# Side-chain swaps in a nanobody against CWC22

The target was the MI domain of the pre-mRNA-splicing factor CWC22 homolog from Caenorhabditis elegans.

Target sequence: AFRREVYLTMQSSLDYQEAAHKLLKMKIPDSMQNELCAMLVDCCAQQRTYERFYGMLIERFCRLRLEYQQYFEKLCQDTYSTIHRIDITKLRNLARLIAHLLSTDAIDWKILADMKM

Starting nanobody, numbered sequentially rather than by an antibody scheme: EVQLVESGGGVVQPGRSLRLSCAASGFSISYYSMHWVRQAPGKGLEWIGNIYINGGTDYNPSLKSLVTISRDDSTNTLYLQMNSLRAEDTAIYYCARDLVPFPFGGNWDYYADYWGKGTLVTVSS

The predicted pose of the binder on its target:
Amino acid sequence: AFRREVYLTMQSSLDYQEAAHKLLKMKIPDSMQNELCAMLVDCCAQQRTYERFYGMLIERFCRLRLEYQQYFEKLCQDTYSTIHRIDITKLRNLARLIAHLLSTDAIDWKILADMKM
Amino acid sequence: EVQLVESGGGVVQPGRSLRLSCAASGFSISYYSMHWVRQAPGKGLEWIGNIYINGGTDYNPSLKSLVTISRDDSTNTLYLQMNSLRAEDTAIYYCARDLVPFPFGGNWDYYADYWGKGTLVTVSS
Repeated sequence: AFRREVYLTMQSSLDYQEAAHKLLKMKIPDSMQNELCAMLVDCCAQQRTYERFYGMLIERFCRLRLEYQQYFEKLCQDTYSTIHRIDITKLRNLARLIAHLLSTDAIDWKILADMKM
Repeated sequence: EVQLVESGGGVVQPGRSLRLSCAASGFSISYYSMHWVRQAPGKGLEWIGNIYINGGTDYNPSLKSLVTISRDDSTNTLYLQMNSLRAEDTAIYYCARDLVPFPFGGNWDYYADYWGKGTLVTVSS
């Protein structure tokens, strides 16, 4: 039910600004915020190719709340740590997403240093 | 409990500057995008601008040269600096948390999870 409502909200939106507005208007409970963030990343990864819509939407959320920024940073780190288990199509989409978020300073470059070497 | 309390409004002469404050409690303003919105008599809401969690700002293009938004994390206070005030700047000024303004069919839909009560600015000679 929750995931369906979020998905339909995004699908009814013409661009990322409308989607962000509608998602915030839903007043998603605090207990579901990490699931929202995970769902956005999953939706981006599941596309046939990288879609700018998801990158821009996730970037906007990173700038709106520190909590969102931290969730997306963790999700990016988790993706990096499991890179060998992700199929090539999803990996390309996620790599493009991470590159977008880093290049726009939506997430902190420190996540790469913490991933270690 | 989240509260937003604007202050600093009043009657000012045209051409003068004025700084409005928005004191926040119940949360840290550095954790949320914070916004200023105004409503002139007989008109709808007009978004002024915002400050993001990283300190970056965006402004309404029509107001960009006249306003500056800042915050002081140590006092948990949002500010709006307004310069060269004119009669058309007479309005109630609100601060808001988590606002994402969006135009719908010729109107703006302004949803925020918390709003202040507003402070009146009257620009009059």

All structures and effects on binding described here were computed, and none was measured in a laboratory.

## Trial 1: D58E

The binder's D58, in CDR2, had no stable contact with the target. Swapping it for glutamate likely favored complex formation, and this variant became the current lead. E58 just reached target R60, so the longer side chain may have brought its negative charge closer to the arginine.

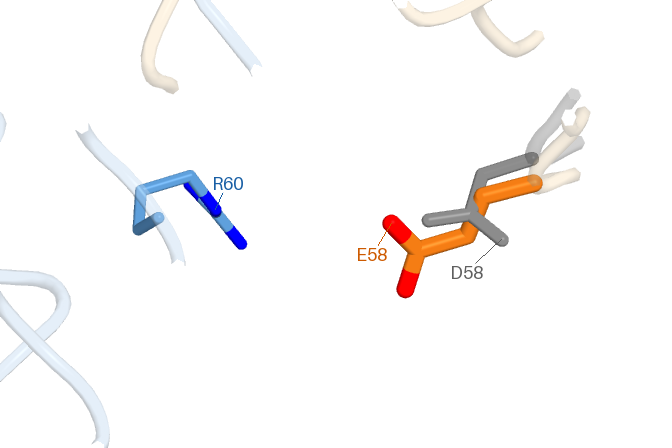
D58E beside target R60, with the old side chain in gray, the new one in orange and the target in blue. Dashes in these pictures mark polar contacts in a single prediction; some don't hold up in repeat predictions, and the text doesn't count them.

## Trial 2: Y52F

Y52 in CDR2 rested against target R63. The Y52F variant was predicted to bind on par with the current lead and was not kept. F52 touched both R60 and R63 of the target, suggesting that the ring could do its job without the hydroxyl.

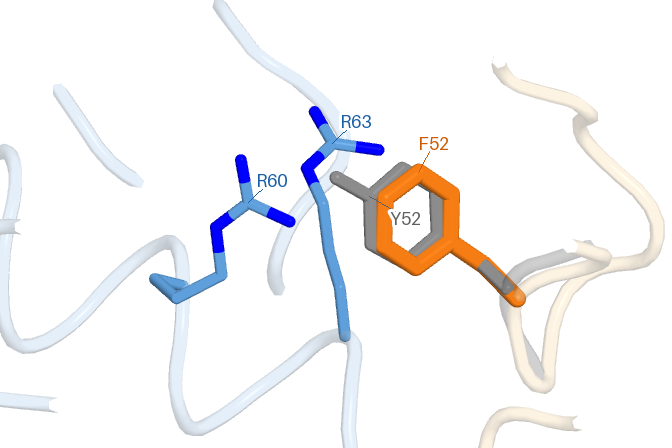
Y52F with target R60 and R63.

## Trial 3: F102L

F102 in CDR3 lay against target E18 and H21. Introduced into the binder, F102L conserved the predicted affinity, and the current lead stood. L102 kept only the H21 contact. Elsewhere, binder E58 and N107 gained hydrogen bonds, while the losses included the salt bridge from binder D109 to target K25. These shifts may have canceled out.

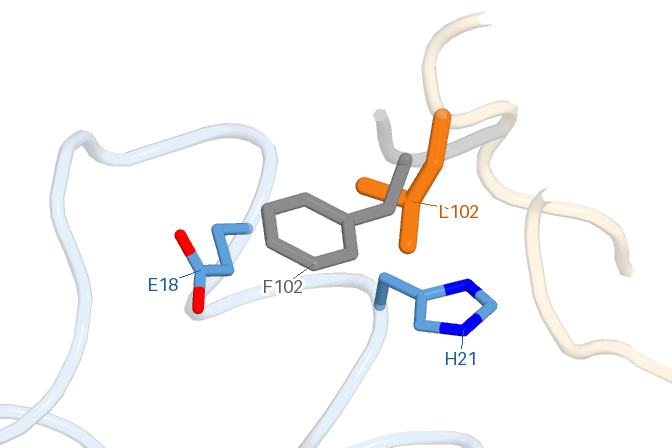
F102L with target E18 and H21.

## Trial 4: P101F

P101 in CDR3 had no lasting partner on the target. A phenylalanine there likely disfavored complex formation and was dropped. F101 only grazed target H21, and although binder F102 and F104 gained contacts, I53 lost its backbone hydrogen bond to target R63. The proline may have been holding the loop in a useful shape.

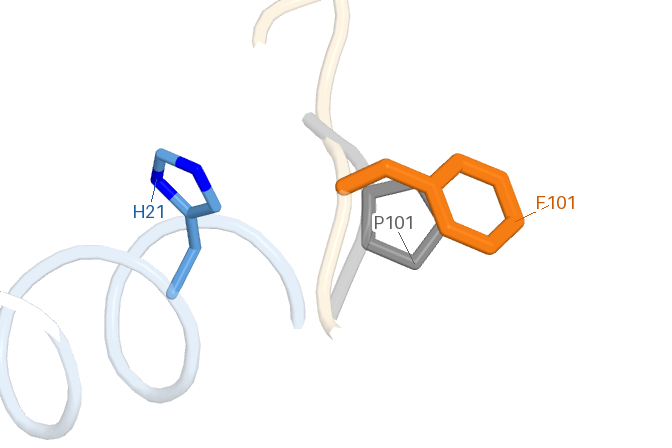
P101F with target H21.

## Trial 5: I53G, D98N and F102I

Binder I53 shared a backbone hydrogen bond with target R63 and touched R63, R65, L66 and Q69. Binder D98 formed a salt bridge with target R65, and F102 met target E18 and H21. The triple variant was expected to bind far more weakly than the current lead and was discarded. It could not be placed reliably on the target. Removing the well-connected isoleucine side chain was a plausible cause, but the swaps were not separated.

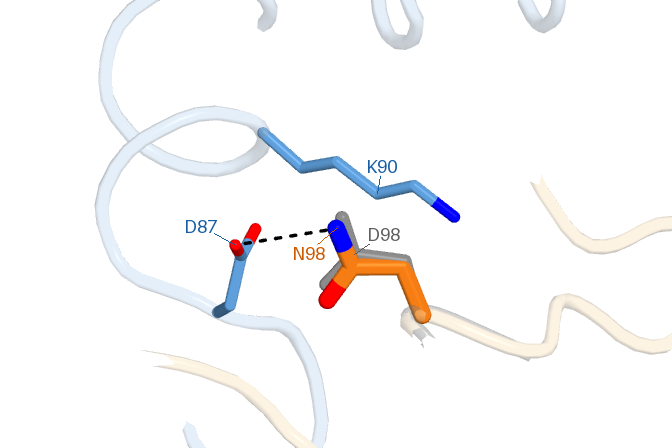
D98N with target D87 and K90, the old binder laid onto the new pose.

## Trial 6: D98Y

This swap put a tyrosine in place of the CDR3 aspartate that paired with target R65. Predicted affinity was compromised, so D98 stayed. Y98 touched target L24, L64, R65 and Y68 and hydrogen-bonded to Y68. The added contacts apparently did not make up for the lost charge pair or the cost of fitting a bulky ring.

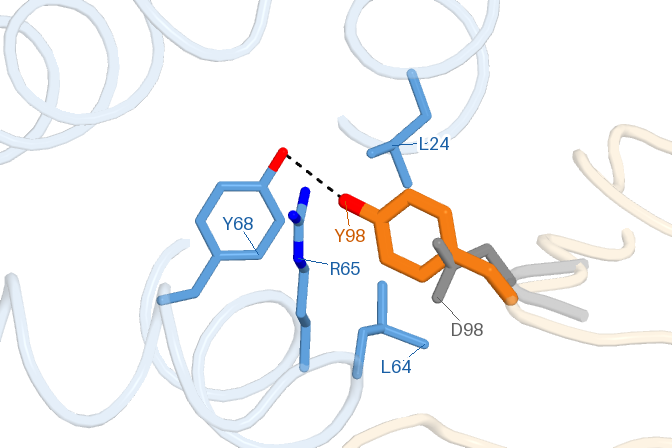
D98Y with target L24, L64, R65 and Y68.

## Trial 7: Y52F, G56D and D98N

In the current lead, Y52 leaned on target R63, G56 had no regular partner, and D98 paired with target R65. Together, the swaps likely favored complex formation slightly, and all three were carried forward. F52 spanned target R60 and R63, D56 formed a salt bridge with R63, and N98 touched R65 without a charge pair. Since Y52F alone had been neutral, the new salt bridge was an appealing explanation, though no variant isolated it.

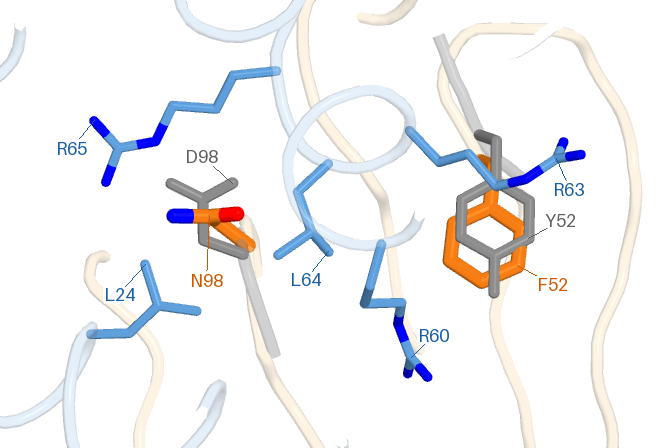
Y52F and D98N with target L24, R60, R63, L64 and R65.

## Trial 8: F52W

The binder's F52 sat against target R60 and R63. The F52W variant was predicted to bind far more weakly than the current lead and was rejected. No dependable binding arrangement emerged. As tyrosine and phenylalanine had both fitted, the larger double ring of tryptophan may have crowded the arginines.

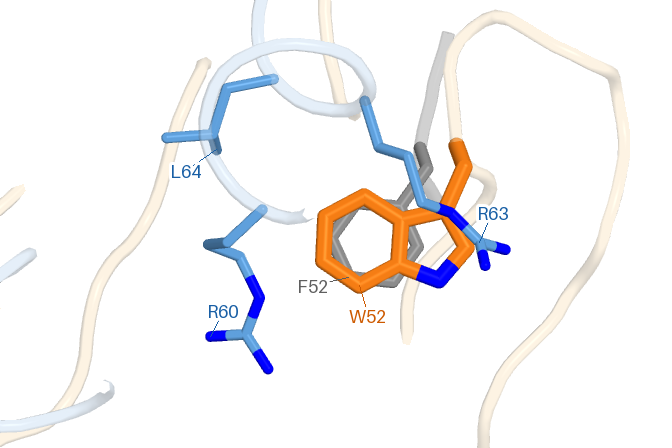
F52W with target R60, R63 and L64.

## Trial 9: D109W

D109 in CDR3 touched and hydrogen-bonded to target H21 and formed a salt bridge with target K25. Introducing tryptophan severely compromised the modelled affinity, and the aspartate was retained. The new side chain merely brushed H21, and binder I53 lost its packing against target R63. A small acid apparently suited this histidine and lysine patch much better than a large neutral ring.

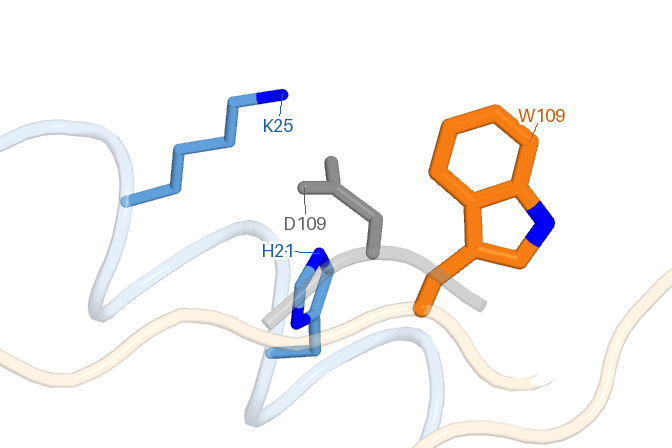
D109W with target H21 and K25.

## Trial 10: Y32E, F52D and E58W

Binder Y32 lay against target R65, F52 covered target R60 and R63, and E58 by now formed a salt bridge with R60. The combined swaps likely disfavored complex formation and were set aside.

The nanobody adopted a different pose. E32 had no stable partner, D52 sat near the like charge of target D105, and W58 met target D108 and W109. Losing several arginine contacts at once may have dislodged the binder, but no single swap could be blamed.

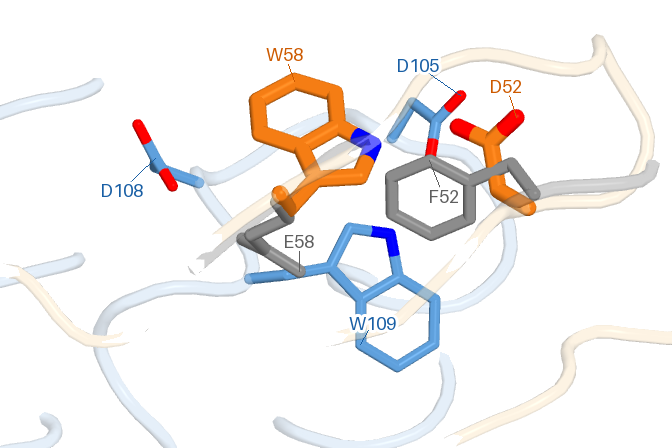
F52D and E58W with target D105, D108 and W109, the old binder laid onto the new pose.

## Trial 11: Y31K

Y31 in CDR1 touched target L66, and their backbones shared a hydrogen bond. The Y31K variant was expected to bind slightly more strongly and became the current lead. K31 made the same interactions, so the contacts did not explain the small gain.

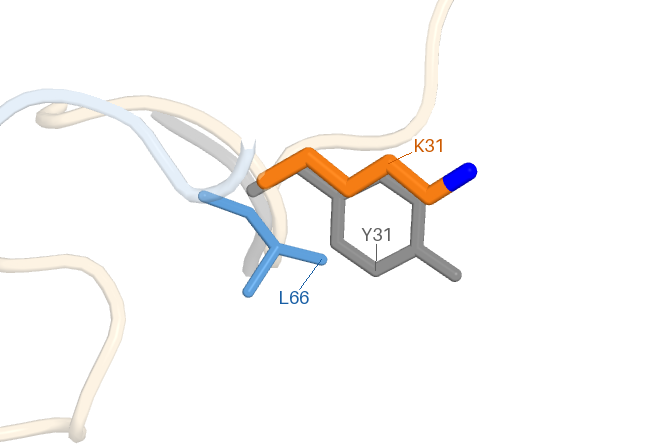
Y31K with target L66.

## Trial 12: Y110L

Y110 in CDR3 made only glancing contact with target H21. Introduced into the binder, Y110L improved the predicted affinity and was kept. L110 was just as peripheral, but the backbone of binder P101 gained a hydrogen bond to target Q17. The smaller side chain may have helped indirectly, by letting the loop settle differently.

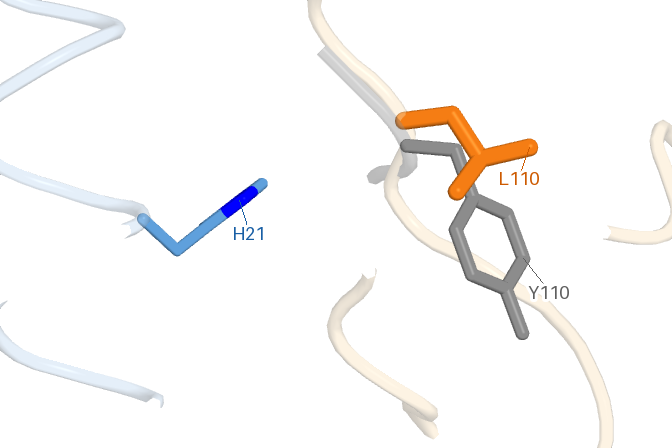
Y110L with target H21.

## Trial 13: K31L

Binder K31 held target L66 through packing and a backbone hydrogen bond. Leucine likely left complex formation unaffected, and K31 remained. L31 preserved both interactions, as might be expected where tyrosine and lysine had also made them. This position seemed to rely mainly on its backbone.

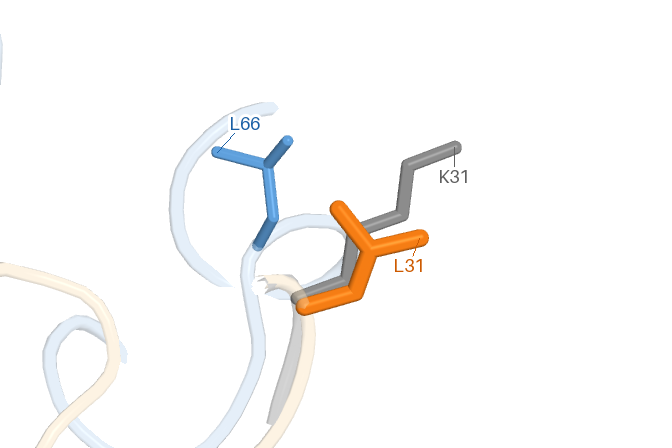
K31L with target L66.

## Trial 14: Y32E, D56Q and P103H

Binder Y32 touched target R65, D56 paired with target R63, and P103 skimmed target Q17. The triple variant was predicted to bind about as well as the current lead and was not adopted. E32 gained a salt bridge with R65, while Q56 made a hydrogen bond to R63 in place of one. H103 had no stable contact, and binder P101 lost its bond to Q17. Gains and losses plausibly balanced.

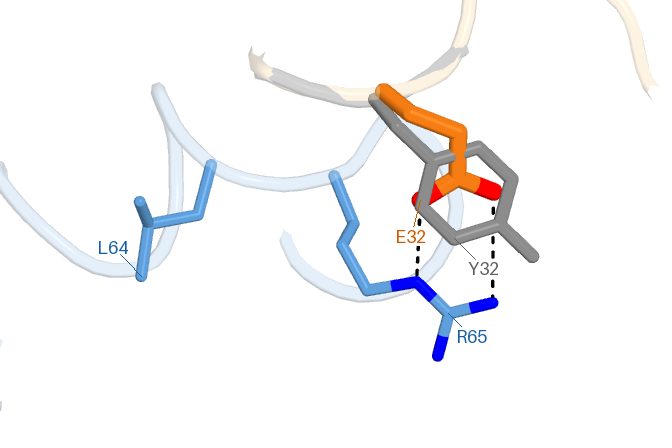
Y32E with target L64 and R65.

## Trial 15: F102L

Binder F102 still lay against target E18 and H21, although the current lead had changed since trial 3. This time, leucine slightly improved the computed affinity and was carried forward. L102 kept both partners, whereas earlier it had kept only H21. The intervening swaps may have changed how it fitted, which is why a neutral swap can be worth retesting.

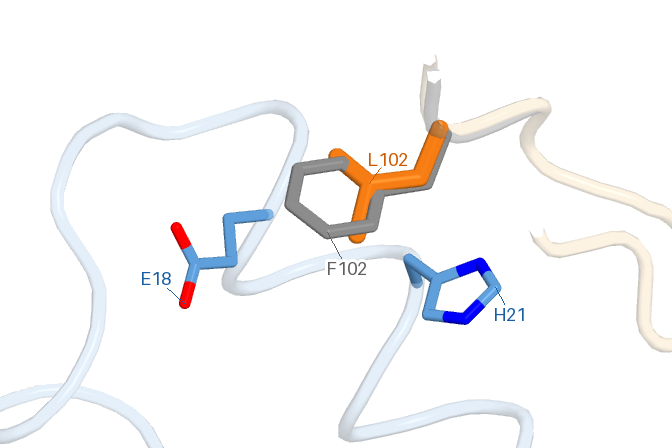
F102L beside target E18 and H21.

## Trial 16: L99V

L99 in CDR3 lightly touched target L24 and L64. Shortening it to valine likely disfavored complex formation, so leucine stayed. V99 made the same faint contacts, but binder V100 and P101 both lost their hold on target Q17. Valine branches close to the backbone and may have shifted this stretch of the loop.

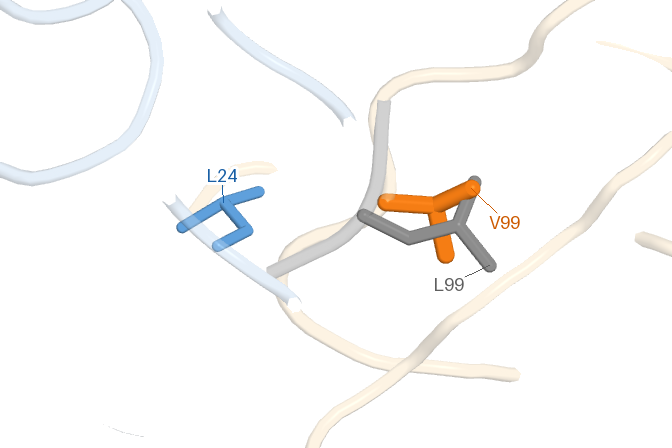
L99V with target L24.

## Trial 17: L102I

Binder L102 rested on target E18 and H21. The L102I variant was expected to match the current lead in binding and was not kept. I102 touched target Q17 and H21. Binder Y32 and N98 gained interactions, while P101 lost its bond to target Q17 and D109 its salt bridge to target K25. The site seemed to accept either isomer, with offsetting adjustments.

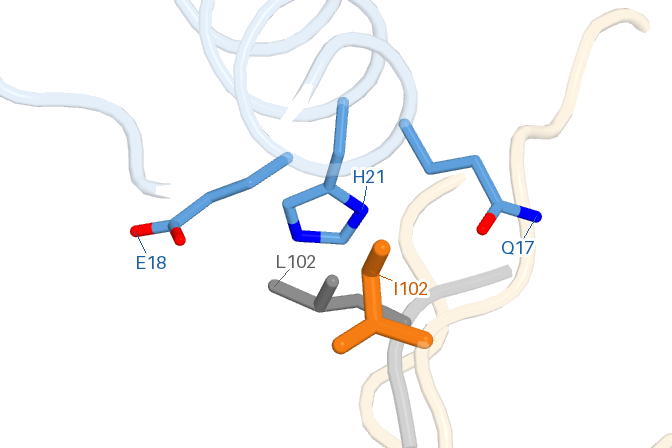
L102I with target Q17, E18 and H21.

## Trial 18: D109E

Binder D109 hydrogen-bonded to target H21 and paired with target K25. Lengthening it to glutamate conserved the predicted affinity, and the current lead was unchanged. E109 only grazed those residues, so the contacts did not account for the tolerance. Set beside D109W, the result suggested that negative charge or modest size mattered more than exact bonding geometry.

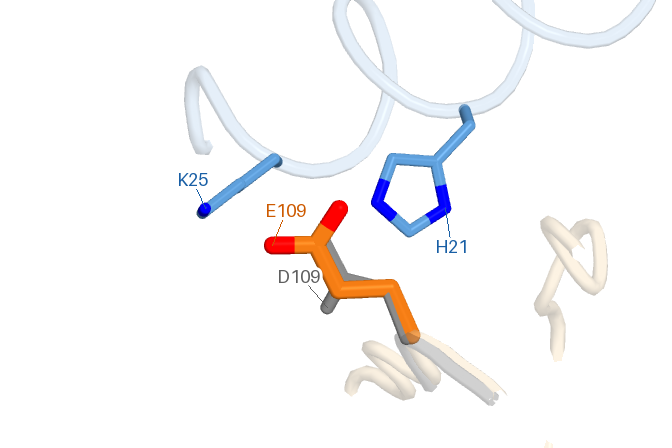
D109E with target H21 and K25.

## Trial 19: I53P

Binder I53 nestled among target R63, R65, L66 and Q69, with a backbone hydrogen bond to R63. Proline likely disfavored complex formation and was rejected. P53 touched only target L64 and R65, the backbone bond was gone, and binder V100 and P101 lost contact with target Q17. Proline lacks an amide hydrogen and restricts the backbone, and either property could have broken the pairing.

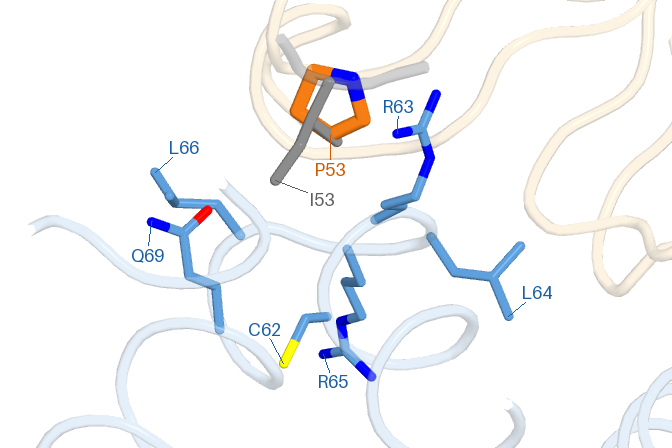
I53P with target C62, R63, L64, R65, L66 and Q69.

## The final design

The best design was the current lead from trial 15, carrying Y31K, Y52F, G56D, D58E, D98N, F102L and Y110L. It was predicted to bind far better than the start, and its interface was modelled with confidence.

Final sequence: EVQLVESGGGVVQPGRSLRLSCAASGFSISKYSMHWVRQAPGKGLEWIGNIFINGDTEYNPSLKSLVTISRDDSTNTLYLQMNSLRAEDTAIYYCARNLVPLPFGGNWDLYADYWGKGTLVTVSS

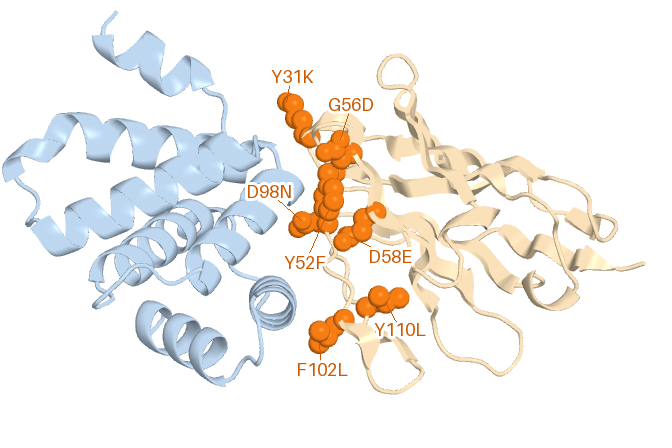
The final complex, with the target in pale blue, the binder in pale orange and the side chains that differ from the start as orange spheres.

## What this target wanted from a binder

The predictions favored backbone pairing with the target stretch from R63 to L66. Binder residues 31, 33 and 53 bonded to target L66, L64 and R63, respectively, while Y32 lay against target R65. Position 31 accepted varied side chains, with lysine and leucine about equal. Position 53 did best with isoleucine, which combined broad packing with an intact backbone bond.

Around target R60 and R63, the favored arrangement was a single aromatic ring at binder position 52 accompanied by acids at 56 and 58. The evidence was clearest for E58, since D56 arrived with other swaps.

On the target helix from Q17 to K25, the best model placed hydrophobic binder side chains at V100, L102 and Y111, and an acid at 109 near H21 and K25. Binder L99, P101 and L110 were preferred over the alternatives tried despite little side-chain contact, perhaps because they shaped CDR3.

The predictions argued against tryptophan at binder positions 52 and 109, tyrosine at 98, phenylalanine at 101, valine at 99 and proline at 53. Overall, they favored matched charges and preserved backbone bonds over added bulk.